A nanobody against the nitrogen regulatory protein P-II

The surface this nanobody covers on the Rhizobium nitrogen regulatory protein P-II centres on a helix bearing both acidic and nonpolar side chains, with the end of a second helix beside it. All structures and binding changes here are computed rather than measured, and reflect how a prediction rates each variant's interface.

Target sequence: MKKIEAIFPPSRVGDVRQALLDLSLLEFVLSDVKDFAPRNRSVTRYRGVEHVADDKSAVRLEIVTRDTQTEIVAEAILTALIGYGADTRILVSDVYEILTH

Starting nanobody: QVQLVESGGGMVQPGGSLRLSCAASGFTFSYHFMHWVRRAPGKGPEWVSTINFLGNKTYYADSVKGRFTISRDNAKNTLYLQMNSLKPEDTALYYCAKYKFDYYLSPEALGYWGQGTQVTVSS

Modelled complex:
Amino acid sequence: MKKIEAIFPPSRVGDVRQALLDLSLLEFVLSDVKDFAPRNRSVTRYRGVEHVADDKSAVRLEIVTRDTQTEIVAEAILTALIGYGADTRILVSDVYEILTH
Amino acid sequence: QVQLVESGGGMVQPGGSLRLSCAASGFTFSYHFMHWVRRAPGKGPEWVSTINFLGNKTYYADSVKGRFTISRDNAKNTLYLQMNSLKPEDTALYYCAKYKFDYYLSPEALGYWGQGTQVTVSS
């Protein structure tokens, strides 16, 4: 089995969820996260004081897939994010599910 | 080896139609989203259209919506692009493409492309 992790803007949660629904994928985890990277650096000014931030609010999706579906699911997520900035990250890792009785 | 071979390009007058084909081999075609990308003279690649693995969900760039129709035949491992109401702005080398899964995916990481087929729209 594989775990897919995707990080994307909170405004795109609806598009990503629709893409997963189109694949009948209803079970996943969403987390609110801060995405730290030089590309997220922003500079704001408040009362004459310059503030620098290098993080951005984002959402992390975690979903577990069968090996044969992993690329289909990743392609669906990436396609749902077309035209919204190039800095979407999708990571895939091997996982073993431990079933509890 | 992933192989993508485009065909069906040609010269047409404005308002004309063309149907592009892409023969795919070297991978399980029915497991992948497929894409059309074009490169106009002097410009970088422009995404045109995408179709999901089943063929029941399609996506289009705003510049081609309502004029172009993407489709696929998974039994024949073939991708299609029906182009209607062609404009001079549609003149480009057209490629079929698929994602290559390394470590990071982005629109610029369509890692597998064909040789392209030329579409020329002029009076």

Residues are numbered sequentially along each chain, without an antibody numbering scheme. In the starting model, the binder's H32 and F33 in CDR1, T50, F53 and Y59 in CDR2, and Y99 and F101 in CDR3 line the target helix from E71 to T79. Every mutation is in the binder, and each trial is built on and compared with the incumbent, the best design so far.

Is the H32→K variant expected to keep, gain or lose binding? It is likely to keep it. Histidine lies against the target's E71 and E75 and hydrogen bonds to E75, whereas lysine forms salt bridges with both. A positive charge suits this acidic patch, but exposed charges are already well satisfied by water, which may make the exchange an even one. The starting design remains the incumbent.

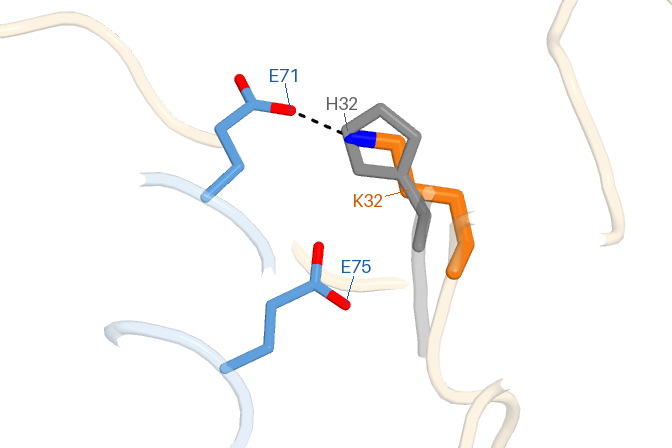
H32→K is shown near target E71 and E75, with the old side chain gray, the new one orange and the target's residues blue. In every panel, a dashed line is a polar contact in that particular model; the text counts only contacts that most of the models share.

Is predicted binding lost with Y59→S and F101→N? Yes, it declines sharply. Y59 rests on the target's T79, and F101 covers its E71, A74 and E75. With small polar groups replacing both rings, the nanobody cannot be placed reliably. Loss of buried surface is a plausible cause, though the pair does not reveal which mutation matters more. Neither is kept.

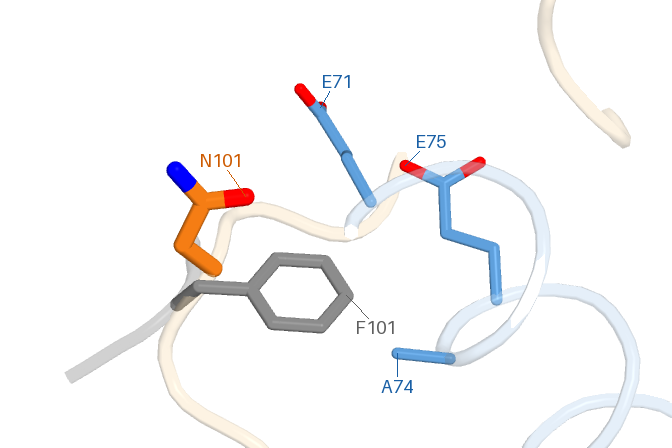
F101→N is shown with target E71, A74 and E75.

Is F101→L with E108→D an upgrade over the incumbent? Yes, it is a predicted upgrade. Leucine stays against the target's E71 and E75, whose side chains have nonpolar stems, but leaves A74. Position 108 in CDR3 has no lasting contact with the target before or after, while the binder's Y103 gains one with target V92. The loop may settle more comfortably, but neither mutation can be credited alone. Both enter the new incumbent.

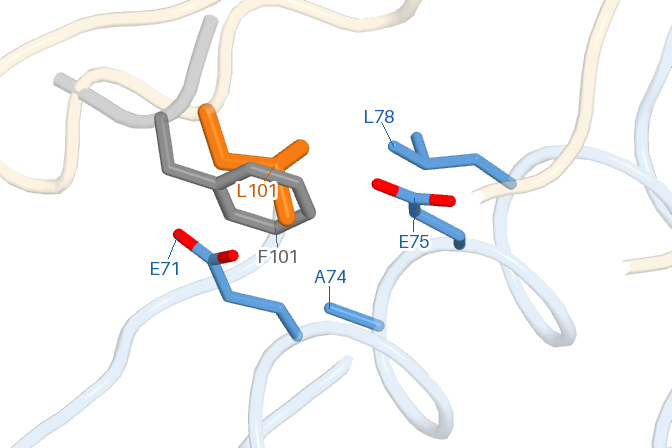
F101→L is shown with target E71, A74, E75 and L78.

Suppose H32→Y were present. Would the nanobody become a poorer binder? Yes, a far poorer one is predicted. Histidine touches and hydrogen bonds to the target's E75, while the tyrosine variant has no dependable bound arrangement. Since flexible lysine is tolerated here, the trouble may be fitting a larger rigid ring against the helix. H32 stays.

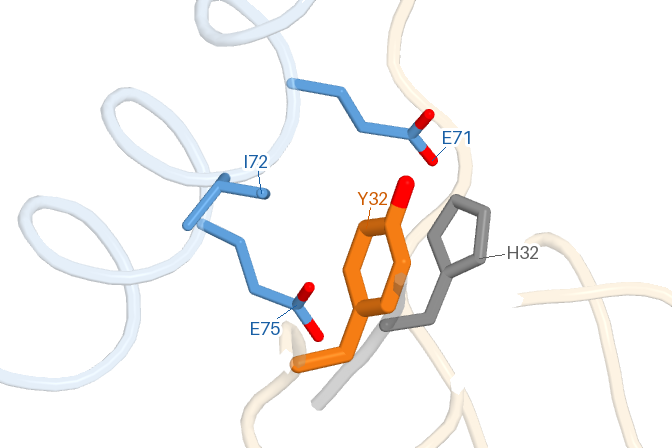
H32→Y is shown with target E71, I72 and E75.

Should we expect T50→L to keep, gain or lose binding? It is likely to lose binding. Leucine meets the target's T79 just as threonine does, but other contacts disappear: binder W47 with target I82, binder Y59 with target T79, and binder Y103 with target V92. The extra bulk may hold these residues away from the surface, so a more hydrophobic side chain need not give a closer fit. T50 stays.

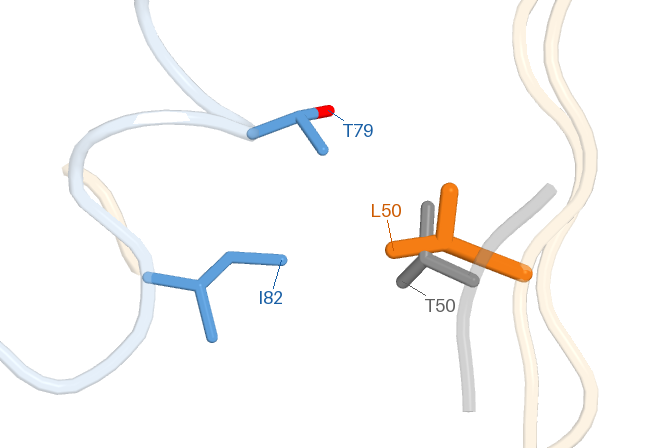
T50→L is shown with target T79 and I82.

Is binding lost with F53→S and Y99→H? Yes, predicted binding falls steeply. F53 sits against the target's L23 and I72. Y99 lies along the target's E75 and L78 and hydrogen bonds to T79, including its backbone. The double mutant cannot be positioned with confidence, perhaps because two separate parts of the interface lose nonpolar surface at once. The incumbent is unchanged.

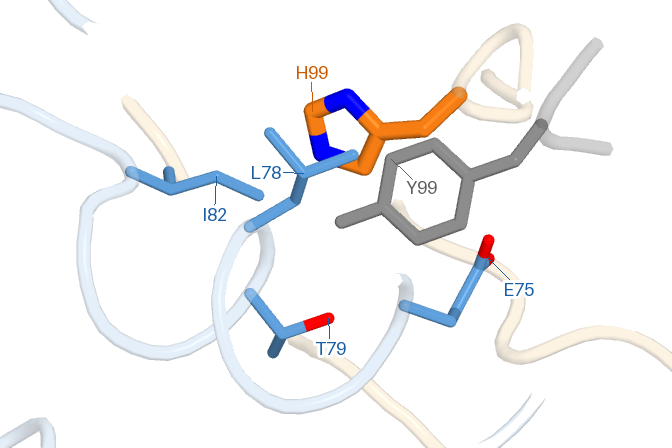
Y99→H is shown with target E75, L78, T79 and I82.

Is H32→S with K57→T an upgrade for binding? No, it is predicted to be a sideways move. Serine gives up the hydrogen bond to the target's E75, and threonine, in CDR2, gives up the salt bridge to its D22. Each only grazes the former partner. Meanwhile, binder L105 reaches target I90 and binder Y103 leaves target V92. These polar links appear dispensable, unless other changes offset their loss. Neither mutation is carried forward.

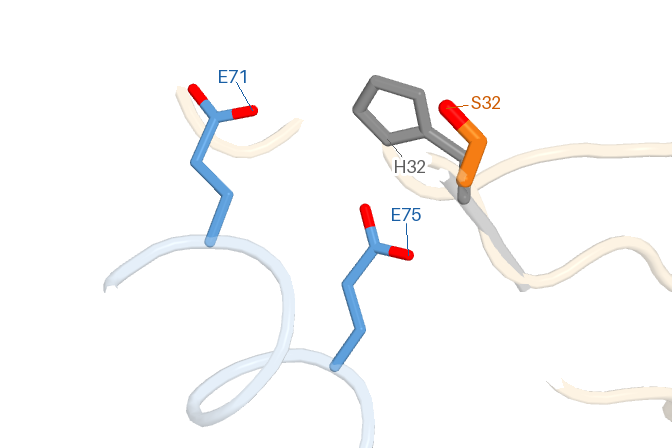
H32→S is shown with target E71 and E75.

With Y103→I in place, would the nanobody bind more poorly? No, it is expected to be about as good as before. The CDR3 tyrosine leans on the target's V92, whereas isoleucine only brushes its I90 and L91. The contact with this strand seems to contribute little, consistent with the previous trial. The incumbent keeps Y103.

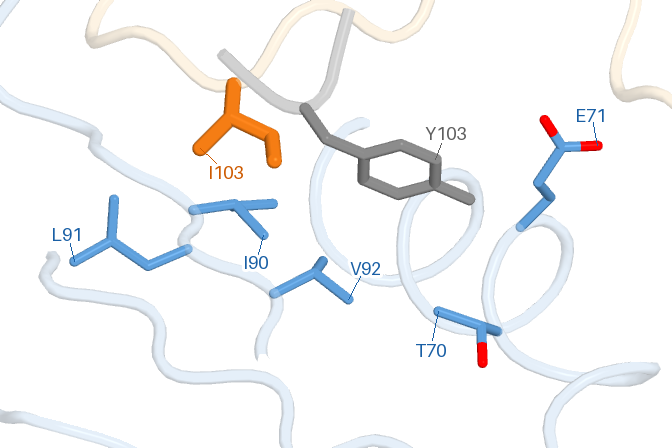
Y103→I is shown with target T70, E71, I90, L91 and V92.

Is F53→H expected to keep, gain or lose binding? It is likely to gain binding. Phenylalanine touches the target's L23 and I72, and histidine retains only I72, so the contacts do not explain the improvement. One possibility is that a smaller, more polar side chain suits a spot partly open to water. This variant becomes the incumbent.

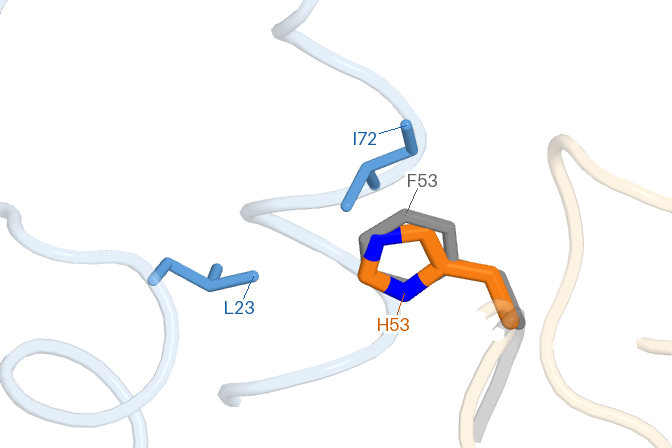
F53→H is shown with target L23 and I72.

Does L110→F cost the nanobody any binding? No, predicted binding improves. Leucine at this CDR3 position makes no consistent contact, but the longer phenylalanine reaches the target's I82, a good hydrophobic partner for a ring. Nearby, binder P107 meets target L81, and binder D108 hydrogen bonds to the backbone of target G83. The binder's Y99 moves its hydrogen bonding from target T79 to the backbone of L78. The ring may therefore help seat CDR3 around the end of the helix. F110 joins the incumbent.

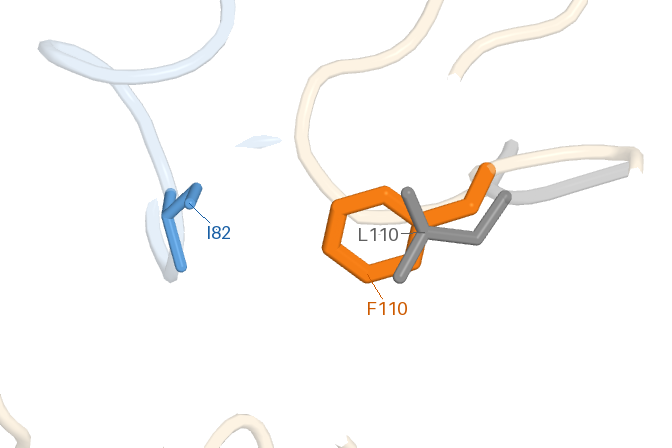
L110→F is shown with target I82.

Is Y99→A an upgrade over the incumbent? No, it is a large predicted downgrade. Tyrosine spans the target's E75 and L78 and hydrogen bonds to the L78 backbone. Alanine's methyl group offers neither that reach nor a hydrogen bonding group, and no trustworthy placement emerges. Because this mutation comes alone, it points directly to Y99 as an anchor, and the tyrosine stays.

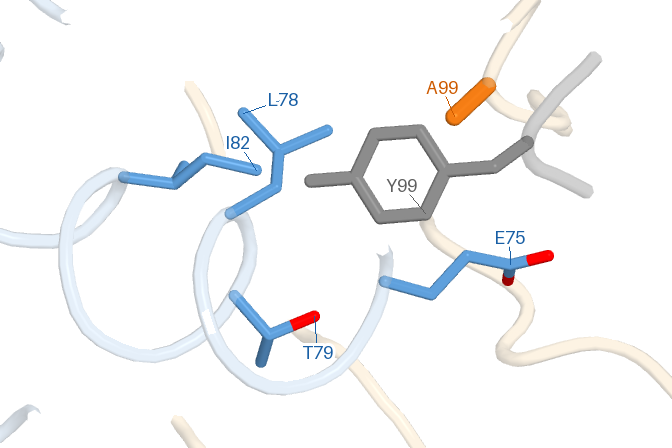
Y99→A is shown with target E75, L78, T79 and I82.

Suppose H32→R and H35→R were both present. Would this be a poorer binder? Yes, a much poorer one, by prediction. R32 replaces the hydrogen bond to target E75 with salt bridges to E71 and E75. H35, also in CDR1, skims the target's T79 and I82, while R35 finds no stable partner. Binder L101 gains contact with target E75, and binder Y99 switches its hydrogen bond from target L78 to T79. Since position 32 accepts lysine, a bulky charge at 35 is the likelier cause, though it is not tested alone. The pair is set aside despite its new salt bridges.

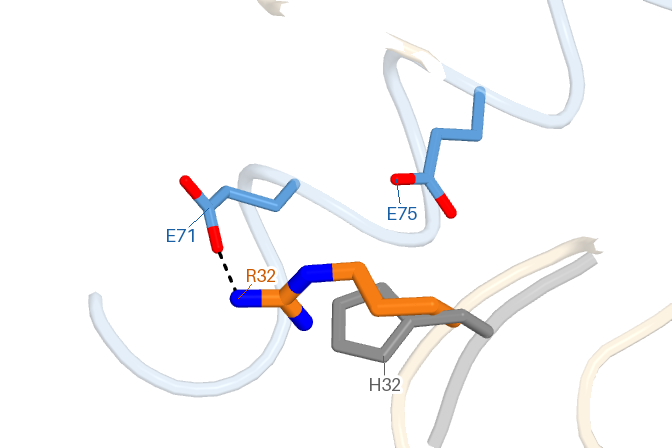
H32→R is shown with target E71 and E75.

Would Y99→H with D108→I keep, gain or lose binding? It is likely to lose binding. Histidine still touches the target's L78 but lacks tyrosine's hydrogen bond and its contact with E75. Isoleucine cannot make aspartate's hydrogen bonds to the backbone of target G83 and G85, and only glances off I82. Binder P107 moves from target L78 to I82. Given the alanine result, shrinking Y99 probably contributes, although both mutations remove interactions. Neither is kept.

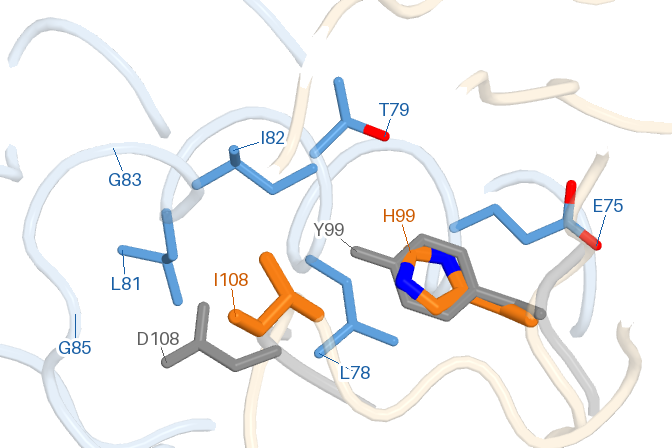
Y99→H and D108→I are shown with target E75, L78, T79, L81, I82, G83 and G85.

Is binding lost with Y59→I? No, it is predicted to be preserved. Tyrosine lies against the target's T79, which isoleucine scarcely reaches, so the ring appears optional. This hints that F101→N is the more damaging partner of Y59→S in the earlier pair, although serine and isoleucine need not behave alike. The incumbent keeps Y59.

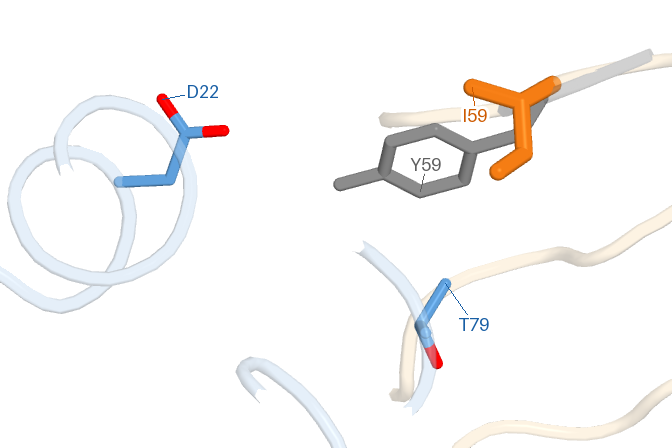
Y59→I is shown with target D22 and T79.

Does F33→V upgrade the incumbent's binding? No, the prediction is a severe downgrade. Phenylalanine stretches across the target's I72, E75, A76 and T79, and its backbone hydrogen bonds to E75. Valine keeps only the packing against E75 and T79, and the nanobody shifts. Its Y31 meets target I72 and its T50 and Y59 meet target I82, but its H53 leaves target I72, its K57 no longer rests on target D22, and its Y99 loses the bond to target L78. The broad ring apparently sets the binder's position on the helix. F33 stays.

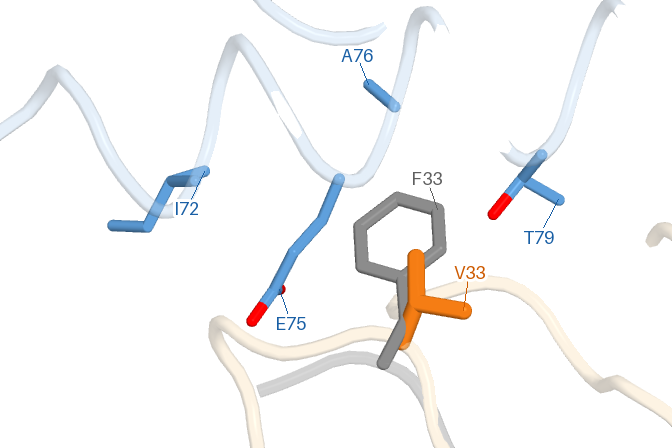
F33→V is shown with target I72, E75, A76 and T79.

If D108→P were present, would the binder be poorer? No, it is modelled as about equally good. Proline gives up the hydrogen bonds to the backbone of target G83 and G85 and settles against L78. Binder P107 loses target L78 and L81, while binder Y99 hydrogen bonds to target T79 in place of L78. The new contacts, or a stiffer loop, may make up for what is lost. The incumbent keeps D108.

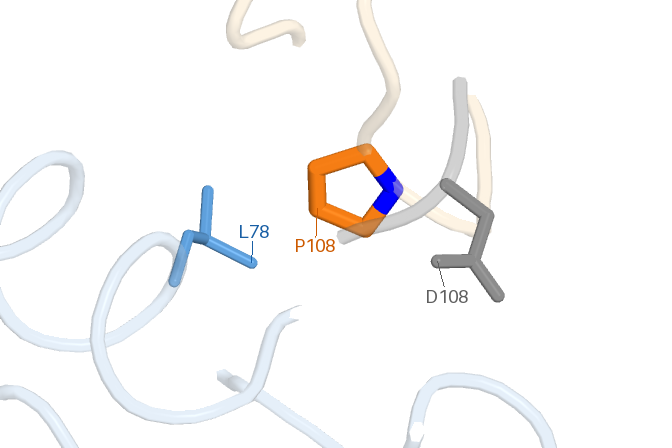
D108→P is shown with target L78, with the old binder laid onto the new pose.

Is the H53→Q variant expected to keep, gain or lose binding? It is likely to keep it. Glutamine touches the target's I72 as histidine does. Elsewhere, binder K98 gains a salt bridge to target E71, and binder Y99 loses its bond to the backbone of target L78. A medium-sized polar side chain seems sufficient here, with or without a ring. H53 stays.

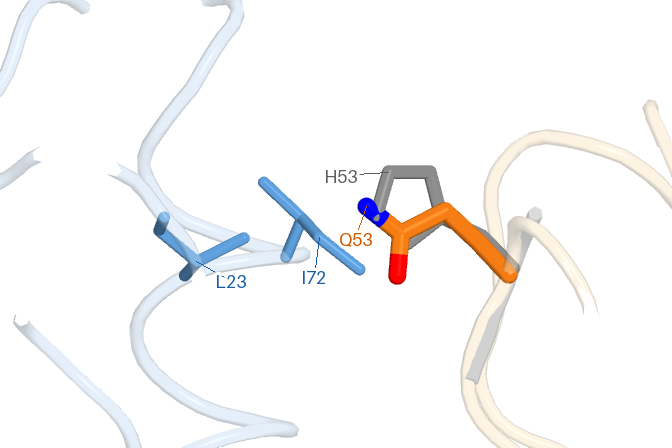
H53→Q is shown with target L23 and I72.

The best design overall carries F53→H, F101→L, E108→D and L110→F. Its predicted binding is far better than that of the starting nanobody, and its interface is modelled with confidence.

Best design: QVQLVESGGGMVQPGGSLRLSCAASGFTFSYHFMHWVRRAPGKGPEWVSTINHLGNKTYYADSVKGRFTISRDNAKNTLYLQMNSLKPEDTALYYCAKYKLDYYLSPDAFGYWGQGTQVTVSS

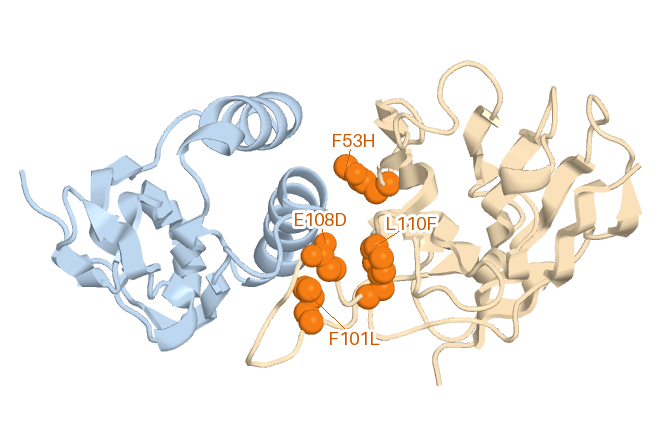
The whole final complex is shown with the target pale blue, the binder pale orange and the side chains that differ from the start as orange spheres.

The predictions favor a binder that lays aromatic side chains along the target helix from I72 to T79. The binder's F33 and Y99 carry this interface, the first as a broad nonpolar ring and the second as a ring that also hydrogen bonds. Phenylalanine at binder position 110 extends the covered surface to target I82. Position 53 does best with histidine or glutamine beside target I72, and leucine at 101, favored in combination with D108, supplies a nonpolar contact near target E71 and A74.

The binder's positions 57, 59, 103 and 108 appear more forgiving, and 32 accepts histidine, lysine or, alongside T57, serine. The predictions argue against shrinking F33 or Y99, putting tyrosine at 32 or enlarging T50 to leucine. Less certainly, since the evidence comes from paired mutations, they also disfavor arginine at 35 and asparagine at 101. Added salt bridges to the target's E71 and E75 come with no predicted gain in these variants, so shape and well-placed nonpolar surface appear to matter more here than extra charge.